# Side-chain changes in a minibinder against a Clostridium DUF4376 protein

The target is a DUF4376 domain-containing protein from Clostridium.

Target sequence: MFVKIDKVTNKIIQTIDKNYGIQVNENELLQEITDETLINKINSAYEYTLIFNDTKDSIIDINITKTIEQHQQDQLSNIDNIKQQKINEINSACQNAIINTFQSNAYDGTIIEDYACELTDQSRINGLVTIAQLRLANLTTEPINYYKNKEAIKCTEWQPKNMLNLGLDLKRHIEKNTNHYEDLKIYINSLNSVEEVQKVTWDTVIPTQTT

Starting binder sequence: MSPAEREEWRKFLRKLKAVLQGDKAQFERQAQEAEDAGGSQDDIDAYQDMAPAYQRVIDEVQEKIN

Predicted structure:
């Protein structure tokens, strides 16, 4: 193996299997390397310094500060970290989308209203759905009182079937958002570049795949 | 309803009562956790108000066991 070295930078600029009239410029050194250990080191080096003989007319060794394999592993670990950071951002966006508000016509079957969906609101609705189920099973007479919409100051009476429908609309709202999160997570993990990962947002339309 | 059917119904109601008691305790725990975290009084009250409603349901289920 022949190596051409730039004497200004002290770096290998070319490796060549055979000397078929190799041009050597004023600031270049050409050296044949027959030592298999040194050849393997040169071929595996990404970042390195050259070790010269005393007269500095040939290299005797190479000090590898990063191998090609180490550099590839560093690049893979960087994209995996960026993917995890993006997944965490999308998870936070999912939680914000869930706790915002949801729509339902459950109070009267016709008029669409907005409903608060903080964790406290979700717990109250789920608790009232349990009571609604027991009402329909004739196991309780407990009244169902809840807000007509997110802007209501006072609770009003709900029929059991209407509270069950509110609970179903809440469940669908949560599932819509958690399903979108899972789809985005799968998509993020499928990407092969930091640039593509960084472009993903909560509102990203996932490309349809053909196989 | 036969005495055997009535006893199976009571066994079901005892399980239901235990589930409802657990749900009530969960609301009480959520209220306490909200208070300990320095949460708003509205959040604390939202959880606390569920507990007496559940206790009334539990009492009705107990009457059906008796």
């Amino acid at each position: 193996m022949f190596v051409k070295i730039d004497k200004v930078t002290n770096k290998i600029i070319q490796t060549i299997d055979k000397n078929y009239g190799i041009q050597v410029n004023e600031n270049e050194l050409l050296q044949e390397i027959t030592d298999e250990t040194l050849i393997n080191k040169i071929n595996s080096a990404y970042e390195y310094t050259l070790i010269f003989n005393d007269t500095k007319d040939s290299i005797i060794d190479i000090n590898i500060t990063k191998t090609i394999e180490q550099h590839q592993q560093d690049q893979l670990s960087n994209i995996d970290n960026i993917k995890q950071q993006k997944i965490n951002e999308i998870n936070s966006a999912c939680q914000n989308a869930i706790i915002n508000t949801f729509q339902s016509n459950a109070y009267d079957g016709t008029i669409i209203e907005d409903y608060a969906c903080e964790l406290t609101d979700q717990s109250r609705i789920n608790g009232l759905v349990t009571i609604a189920q027991l009402r329909l099973a004739n196991l309780t007479t407990e009244p169902i009182n809840y807000y007509k919409n997110k802007e209501a100051i006072k609770c009003t009476e709900w029929q059991p079937k209407n509270m069950l429908n509110l609970g179903l609309d809440l469940k669908r709202h949560i599932e819509k958002n958690t399903n979108h999160y899972e789809d985005l997570k799968i998509y993020i993990n499928s990407l092969n570049s930091v640039e593509e990962v960084q472009k993903v947002t909560w509102d990203t339309v996932i490309p349809t795949q053909t196989t | 309803m036969s005495p055997a059917e009535r006893e199976e119904w009571r066994k079901f109601l005892r399980k239901l009562k235990a589930v409802l008691q657990g749900d009530k305790a969960q609301f009480e725990r959520q209220a306490q956790e909200a208070e300990d975290a320095g949460g708003s009084q509205d959040d604390i009250d939202a959880y606390q108000d569920m507990a007496p409603a559940y206790q009334r349901v539990i009492d009705e289920v107990q009457e059906k066991i008796n």

All structures and effects on binding described here are computed rather than measured, so they may be mistaken.

## Round 1: Glu60Lys

Glu60, on the binder's second helix, hydrogen-bonds to the target's Thr140 and Thr141, including the latter's backbone. With lysine there, the modelled interface deteriorates sharply, and the starting design remains the baseline. The model cannot place this variant reliably. Lost hydrogen bonds may be responsible, since lysine's side chain cannot accept them.

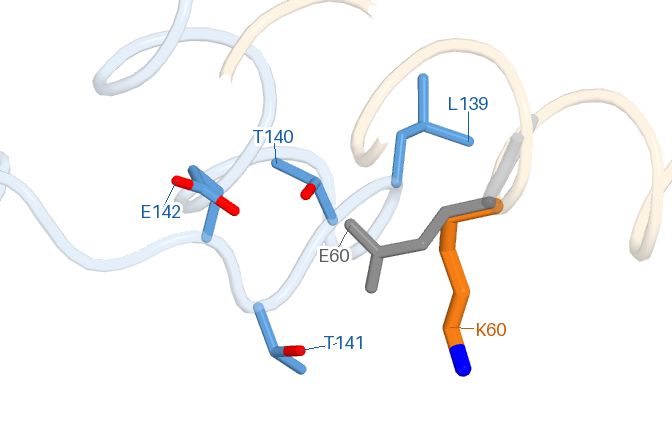
Glu60Lys beside target residues Leu139 to Glu142, with the old side chain gray, the new one orange and the target's residues blue. Each close-up shows one of several predicted models, with close polar atoms joined by dashes; only those that persist from model to model count as bonds in the text.

## Round 2: Trp9Tyr

Trp9, on the binder's first helix, rests against Leu139 in a target loop. Tyrosine scores above it, and this design becomes the baseline. The smaller ring only grazes Leu139, so the contacts do not explain the gain.

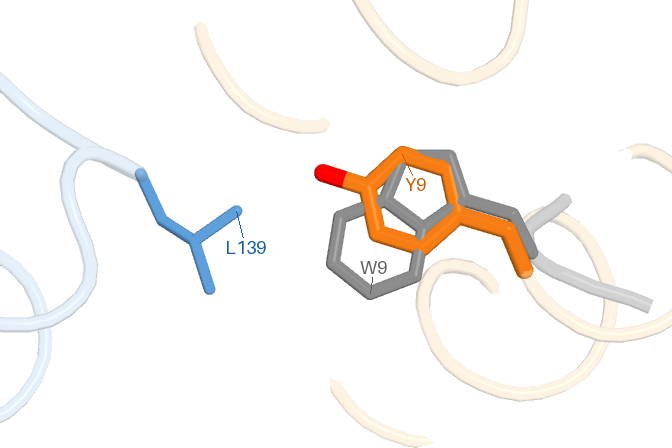
Trp9Tyr beside the target's Leu139.

## Round 3: Ala46Glu

Ala46, on the second helix, lies against the target's Arg124. Glutamate is expected to reduce affinity and is dropped. It forms no salt bridge with Arg124 and instead sits near the target's Asp121, which probably repels it.

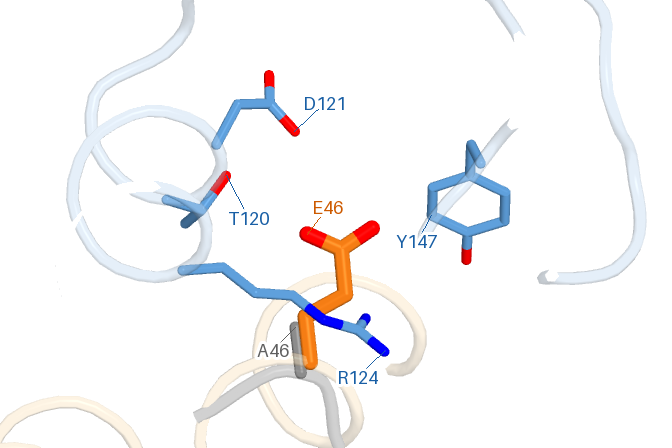
Ala46Glu with the target's Thr120, Asp121, Arg124 and Tyr147.

## Round 4: Phe12Tyr

This change adds a hydroxyl to Phe12, a first-helix residue that brushes the target's Leu139. The design scores level with the baseline, so phenylalanine stays. Tyrosine makes the same faint contact, and its hydroxyl apparently finds no partner on the target.

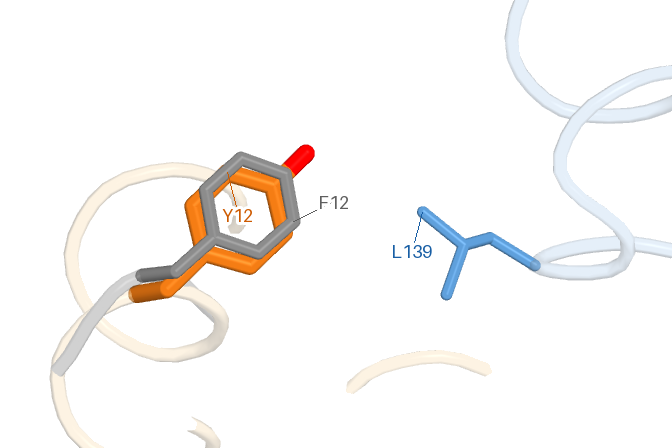
Phe12Tyr near the target's Leu139.

## Round 5: Leu13Ile

The binder's neighbouring Leu13 also skims the target's Leu139. Isoleucine leaves predicted affinity about the same and is not kept. The light contact persists, and although binder Glu60 now lies near the like-charged target Glu142, no net cost is apparent.

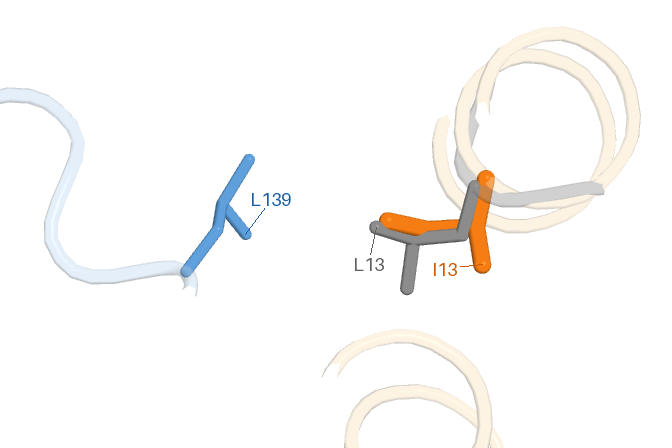
Leu13Ile near the target's Leu139.

## Round 6: Pro52Arg

Pro52 sits within the binder's second helix and has no lasting contact with the target. The modelled interface improves with arginine, which joins Tyr9 in the baseline.

Arg52 has no steady partner on the target either, but binder Asp43 gains a hydrogen bond to target Thr120. Proline lacks the backbone NH that a helix uses for hydrogen bonding, so replacing it may let this helix seat better. An effect of the added charge cannot be excluded.

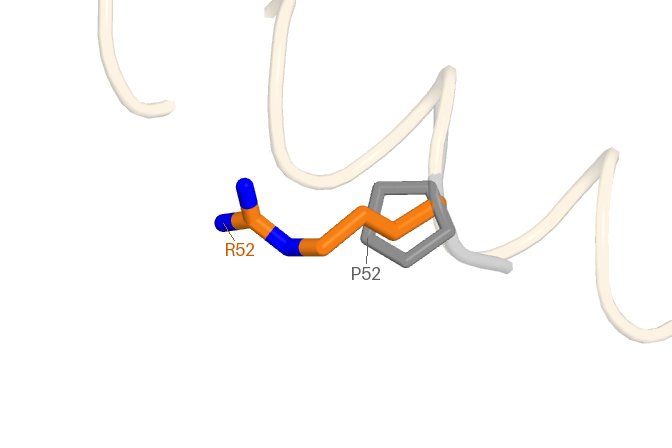
Pro52Arg, with no target residue near enough to draw.

## Round 7: Arg56Tyr

Arg56, on the second helix, leans on the target's Glu142 and forms a salt bridge with it. By the model, the tyrosine variant is far less likely to bind, and it is discarded. The ring still touches Glu142, while binder Phe12 loses its packing against target Leu139. Contact without a positive charge seems a poor substitute for the salt bridge.

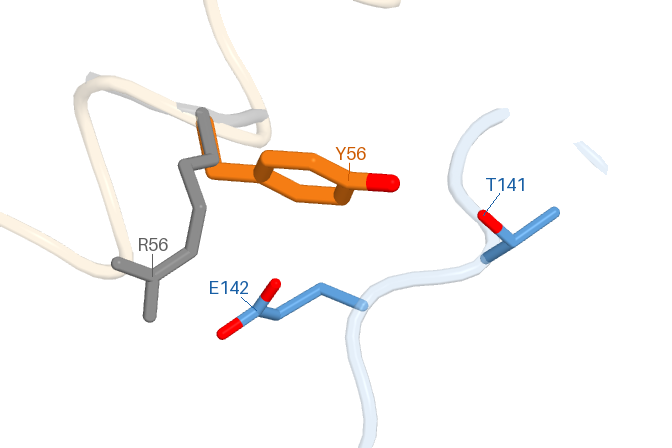
Arg56Tyr beside the target's Thr141 and Glu142.

## Round 8: Tyr9Trp

Binder Tyr9, in light contact with the target's Leu139, reverts to tryptophan. The two designs score about alike, and Tyr9 stays. Tryptophan regains its packing on Leu139 as binder Phe12 loses its own, perhaps an even trade. Tyrosine's earlier advantage is thus not evident once Arg52 is present.

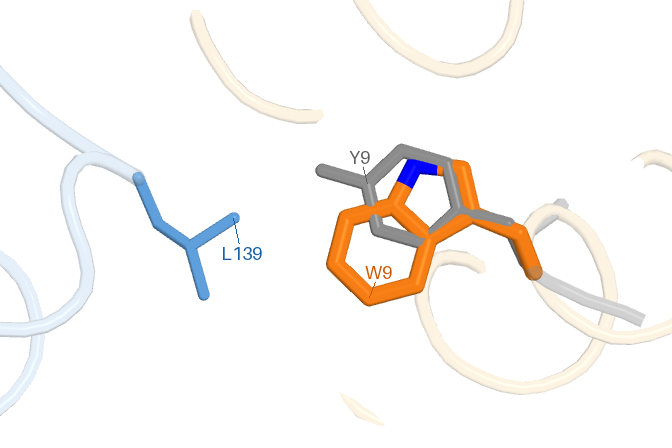
Tyr9Trp beside the target's Leu139.

## Round 9: Leu13Val

Valine shortens binder Leu13, which only just reaches the target's Leu139. Expected affinity hardly moves, and the baseline stands. Val13 has no persistent target contact, suggesting that this position contributes little to the interface.

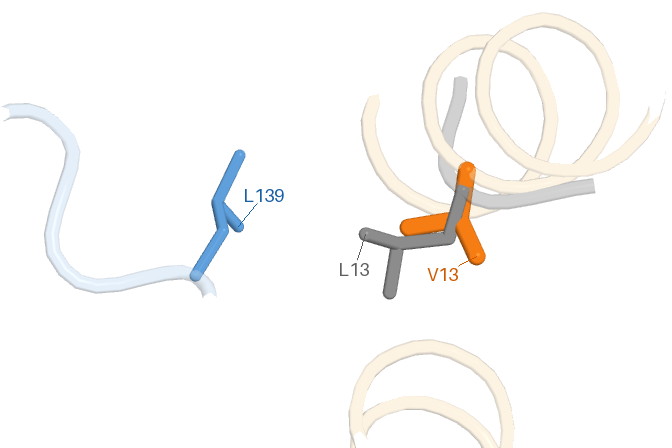
Leu13Val with the target's Leu139.

## Round 10: Met50Tyr

Met50, on the binder's second helix, lies across Gly127 and Leu128 of a target helix. Tyrosine scores below the baseline and is rejected. It keeps Leu128 and reaches the target's Arg124, but leaves Gly127. Binder Arg56 and Val57 also lose their packing against target Glu142 and Ile131, respectively. A rigid ring probably fits here less well than flexible methionine, disturbing contacts farther along the helix.

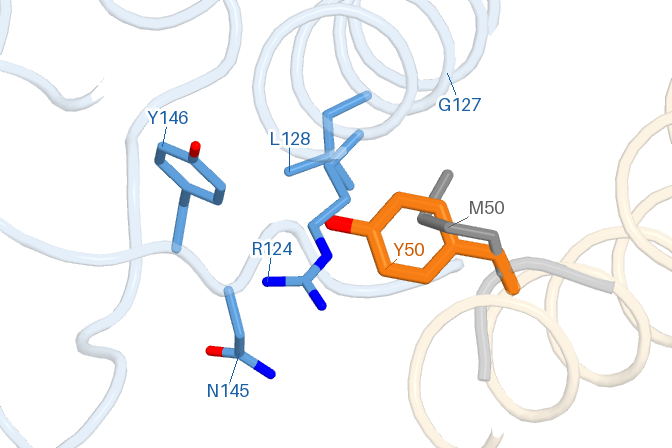
Met50Tyr among the target's Arg124, Gly127, Leu128, Asn145 and Tyr146.

## Round 11: Asp43Glu

Asp43, early in the second helix, touches and hydrogen-bonds to the target's Thr120. The modelled interface holds steady with glutamate, which is not adopted. Both interactions survive, so the site appears to accommodate the longer acid.

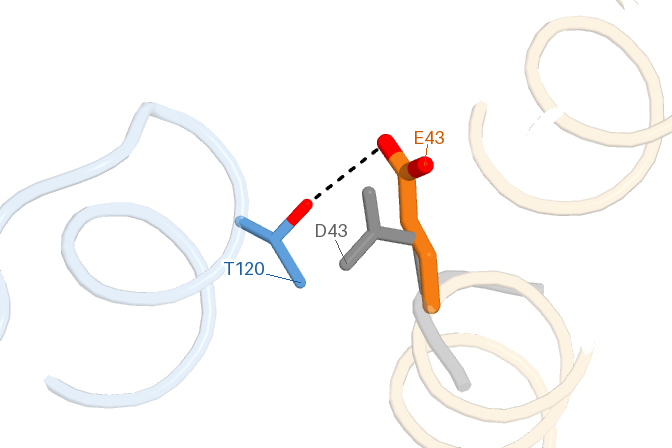
Asp43Glu beside the target's Thr120.

## Round 12: Ala46Gly

Glycine removes the methyl group that binder Ala46 sets against the target's Arg124. The design scores on a par with the baseline, which keeps alanine. Contact with Arg124 becomes marginal, suggesting that the methyl adds little.

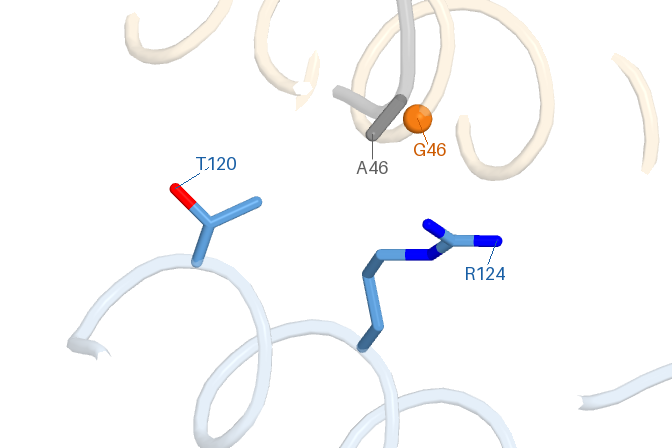
Ala46Gly with the target's Thr120 and Arg124.

## Round 13: Asp43His

Histidine replaces binder Asp43, a hydrogen-bond partner of the target's Thr120. No clear shift in affinity is predicted, and aspartate remains. His43 touches Thr120 without the hydrogen bond, which makes that bond alone an unlikely explanation for the gain in round 6.

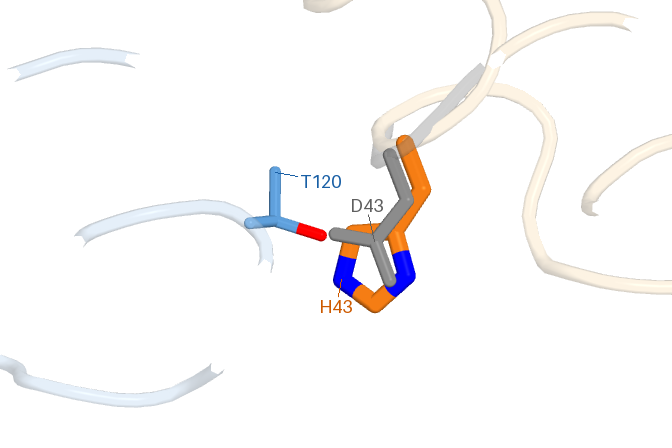
Asp43His beside the target's Thr120.

## Round 14: Gln55Glu

Gln55, on the binder's second helix, has no regular partner on the target. With glutamate the model finds binding about equally likely, and the change is set aside. Glu55 also stays clear of the target, presumably too far away for its charge to matter.

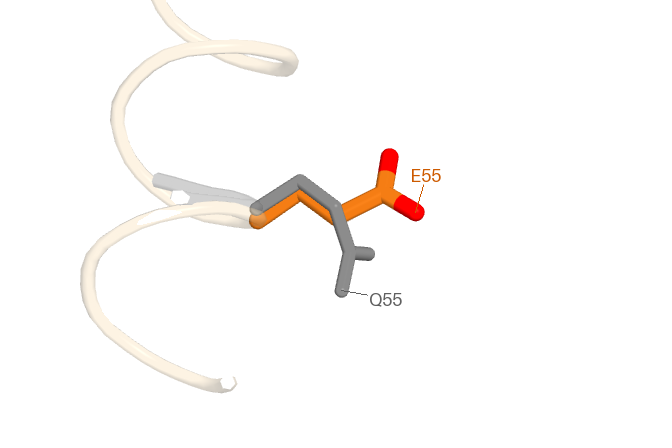
Gln55Glu, with no target residue close enough to show.

## Round 15: Ala53Ile

Ala53, on the second helix, lightly touches the target's Ile131 and Glu142. Isoleucine scores much like the baseline and is not carried forward. It fits against both residues, and binder Met50 gains contact with target Arg124, but binder Arg56 loses its packing against Glu142. These gains and losses may cancel.

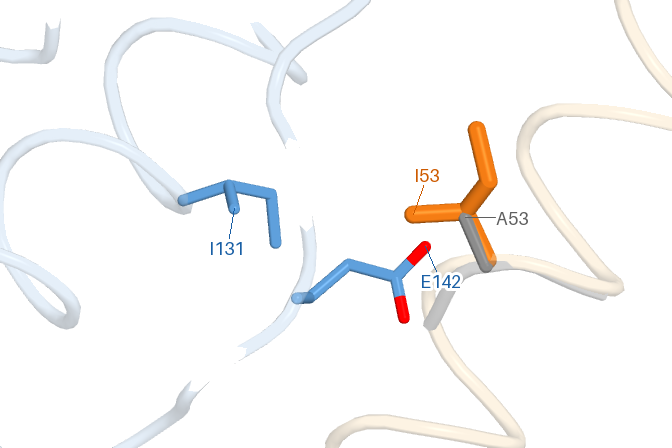
Ala53Ile with the target's Ile131 and Glu142.

## Round 16: Glu60Phe

An aromatic ring replaces binder Glu60, which hydrogen-bonds to the target's Thr140 and Thr141. The modelled interface deteriorates, so glutamate stays. Phe60 lies against target Leu139, Thr140 and Thr141, and binder Met50 picks up target Arg124. The extra packing apparently cannot repay the lost hydrogen bonds.

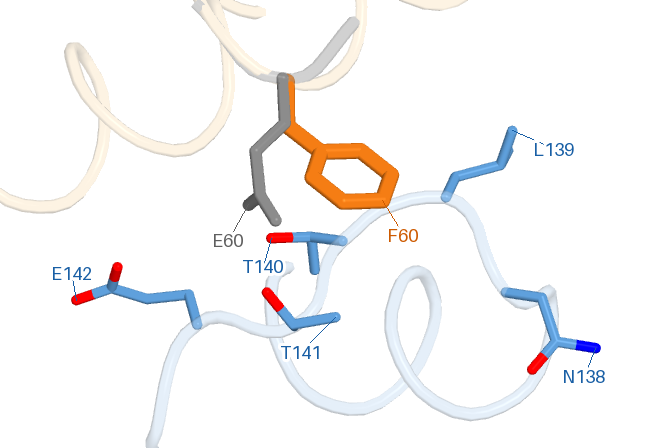
Glu60Phe beside target residues Asn138 to Glu142.

## Round 17: Val61Thr

Val61, on the second helix, grazes the target's Leu139. Threonine, similar in shape but polar, is neutral for predicted affinity and is not retained. It makes no lasting target contact. Binder Lys64 trades packing on Leu139 for a hydrogen bond to its backbone, while binder Met50 gains target Arg124 and binder Val57 loses target Ile131. The rearrangements seem to balance.

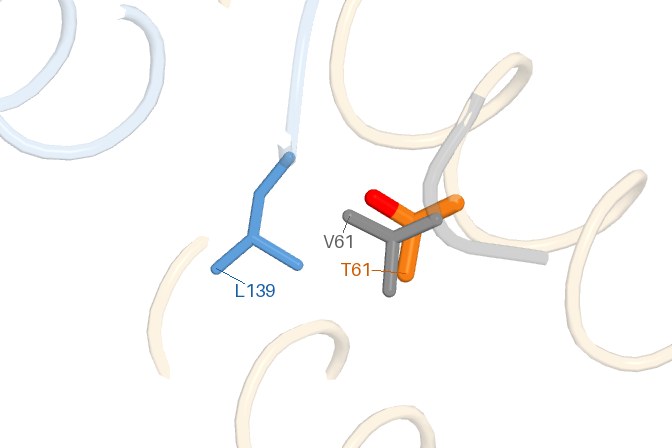
Val61Thr near the target's Leu139.

## Round 18: Glu60His

Binder Glu60, with its hydrogen bonds to the target's Thr140 and Thr141, becomes histidine. The design scores about even with the baseline, which stays in place.

His60 still touches and hydrogen-bonds to Thr140, though not Thr141. Binder Lys64 gains a hydrogen bond to the backbone of target Asn138, and binder Phe12 loses its packing on target Leu139. Histidine can accept a hydrogen bond, unlike lysine or phenylalanine, so that ability may matter more here than negative charge.

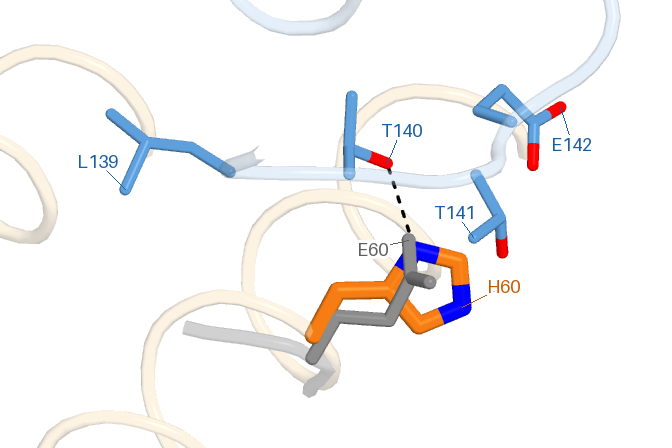
Glu60His beside target residues Leu139 to Glu142.

## The resulting design

The best design is Trp9Tyr/Pro52Arg. It scores far above the start, and its interface is predicted with confidence.

Final sequence: MSPAEREEYRKFLRKLKAVLQGDKAQFERQAQEAEDAGGSQDDIDAYQDMARAYQRVIDEVQEKIN

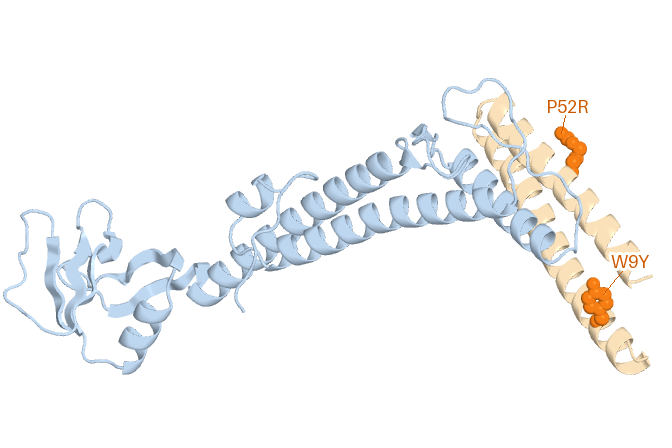
The whole complex, with the target pale blue, the binder pale orange and the Trp9Tyr/Pro52Arg side chains as orange spheres.

## What this target wants from a binder

The predictions favor a binder that covers the target's helical surface from Thr120 to Leu134 and makes polar contacts with the loop that follows. The clearest preferences are a positive side chain at binder position 56 to pair with target Glu142, a hydrogen-bond acceptor such as glutamate or histidine at 60 for target Thr140, and flexible, nonpolar methionine at 50 over target Gly127 and Leu128.

Other modelled contacts go untested. Binder Tyr54 hydrogen-bonds to the backbone of target Gly127 and, with Val57, covers target Ile131. Binder Leu16 and Leu20 meet target Leu134, while binder Gln30 and Tyr47 hydrogen-bond to target Ser123 and Thr120, respectively.

Away from the interface, the predictions favor arginine over proline at binder position 52, possibly for a more regular helix. Tyrosine's advantage at 9 depends on context, and the changes tried at 12, 13, 43, 53, 55 and 61 make little difference. They disfavor glutamate at 46 near the target's Asp121, tyrosine at 50 or 56, and lysine or phenylalanine at 60.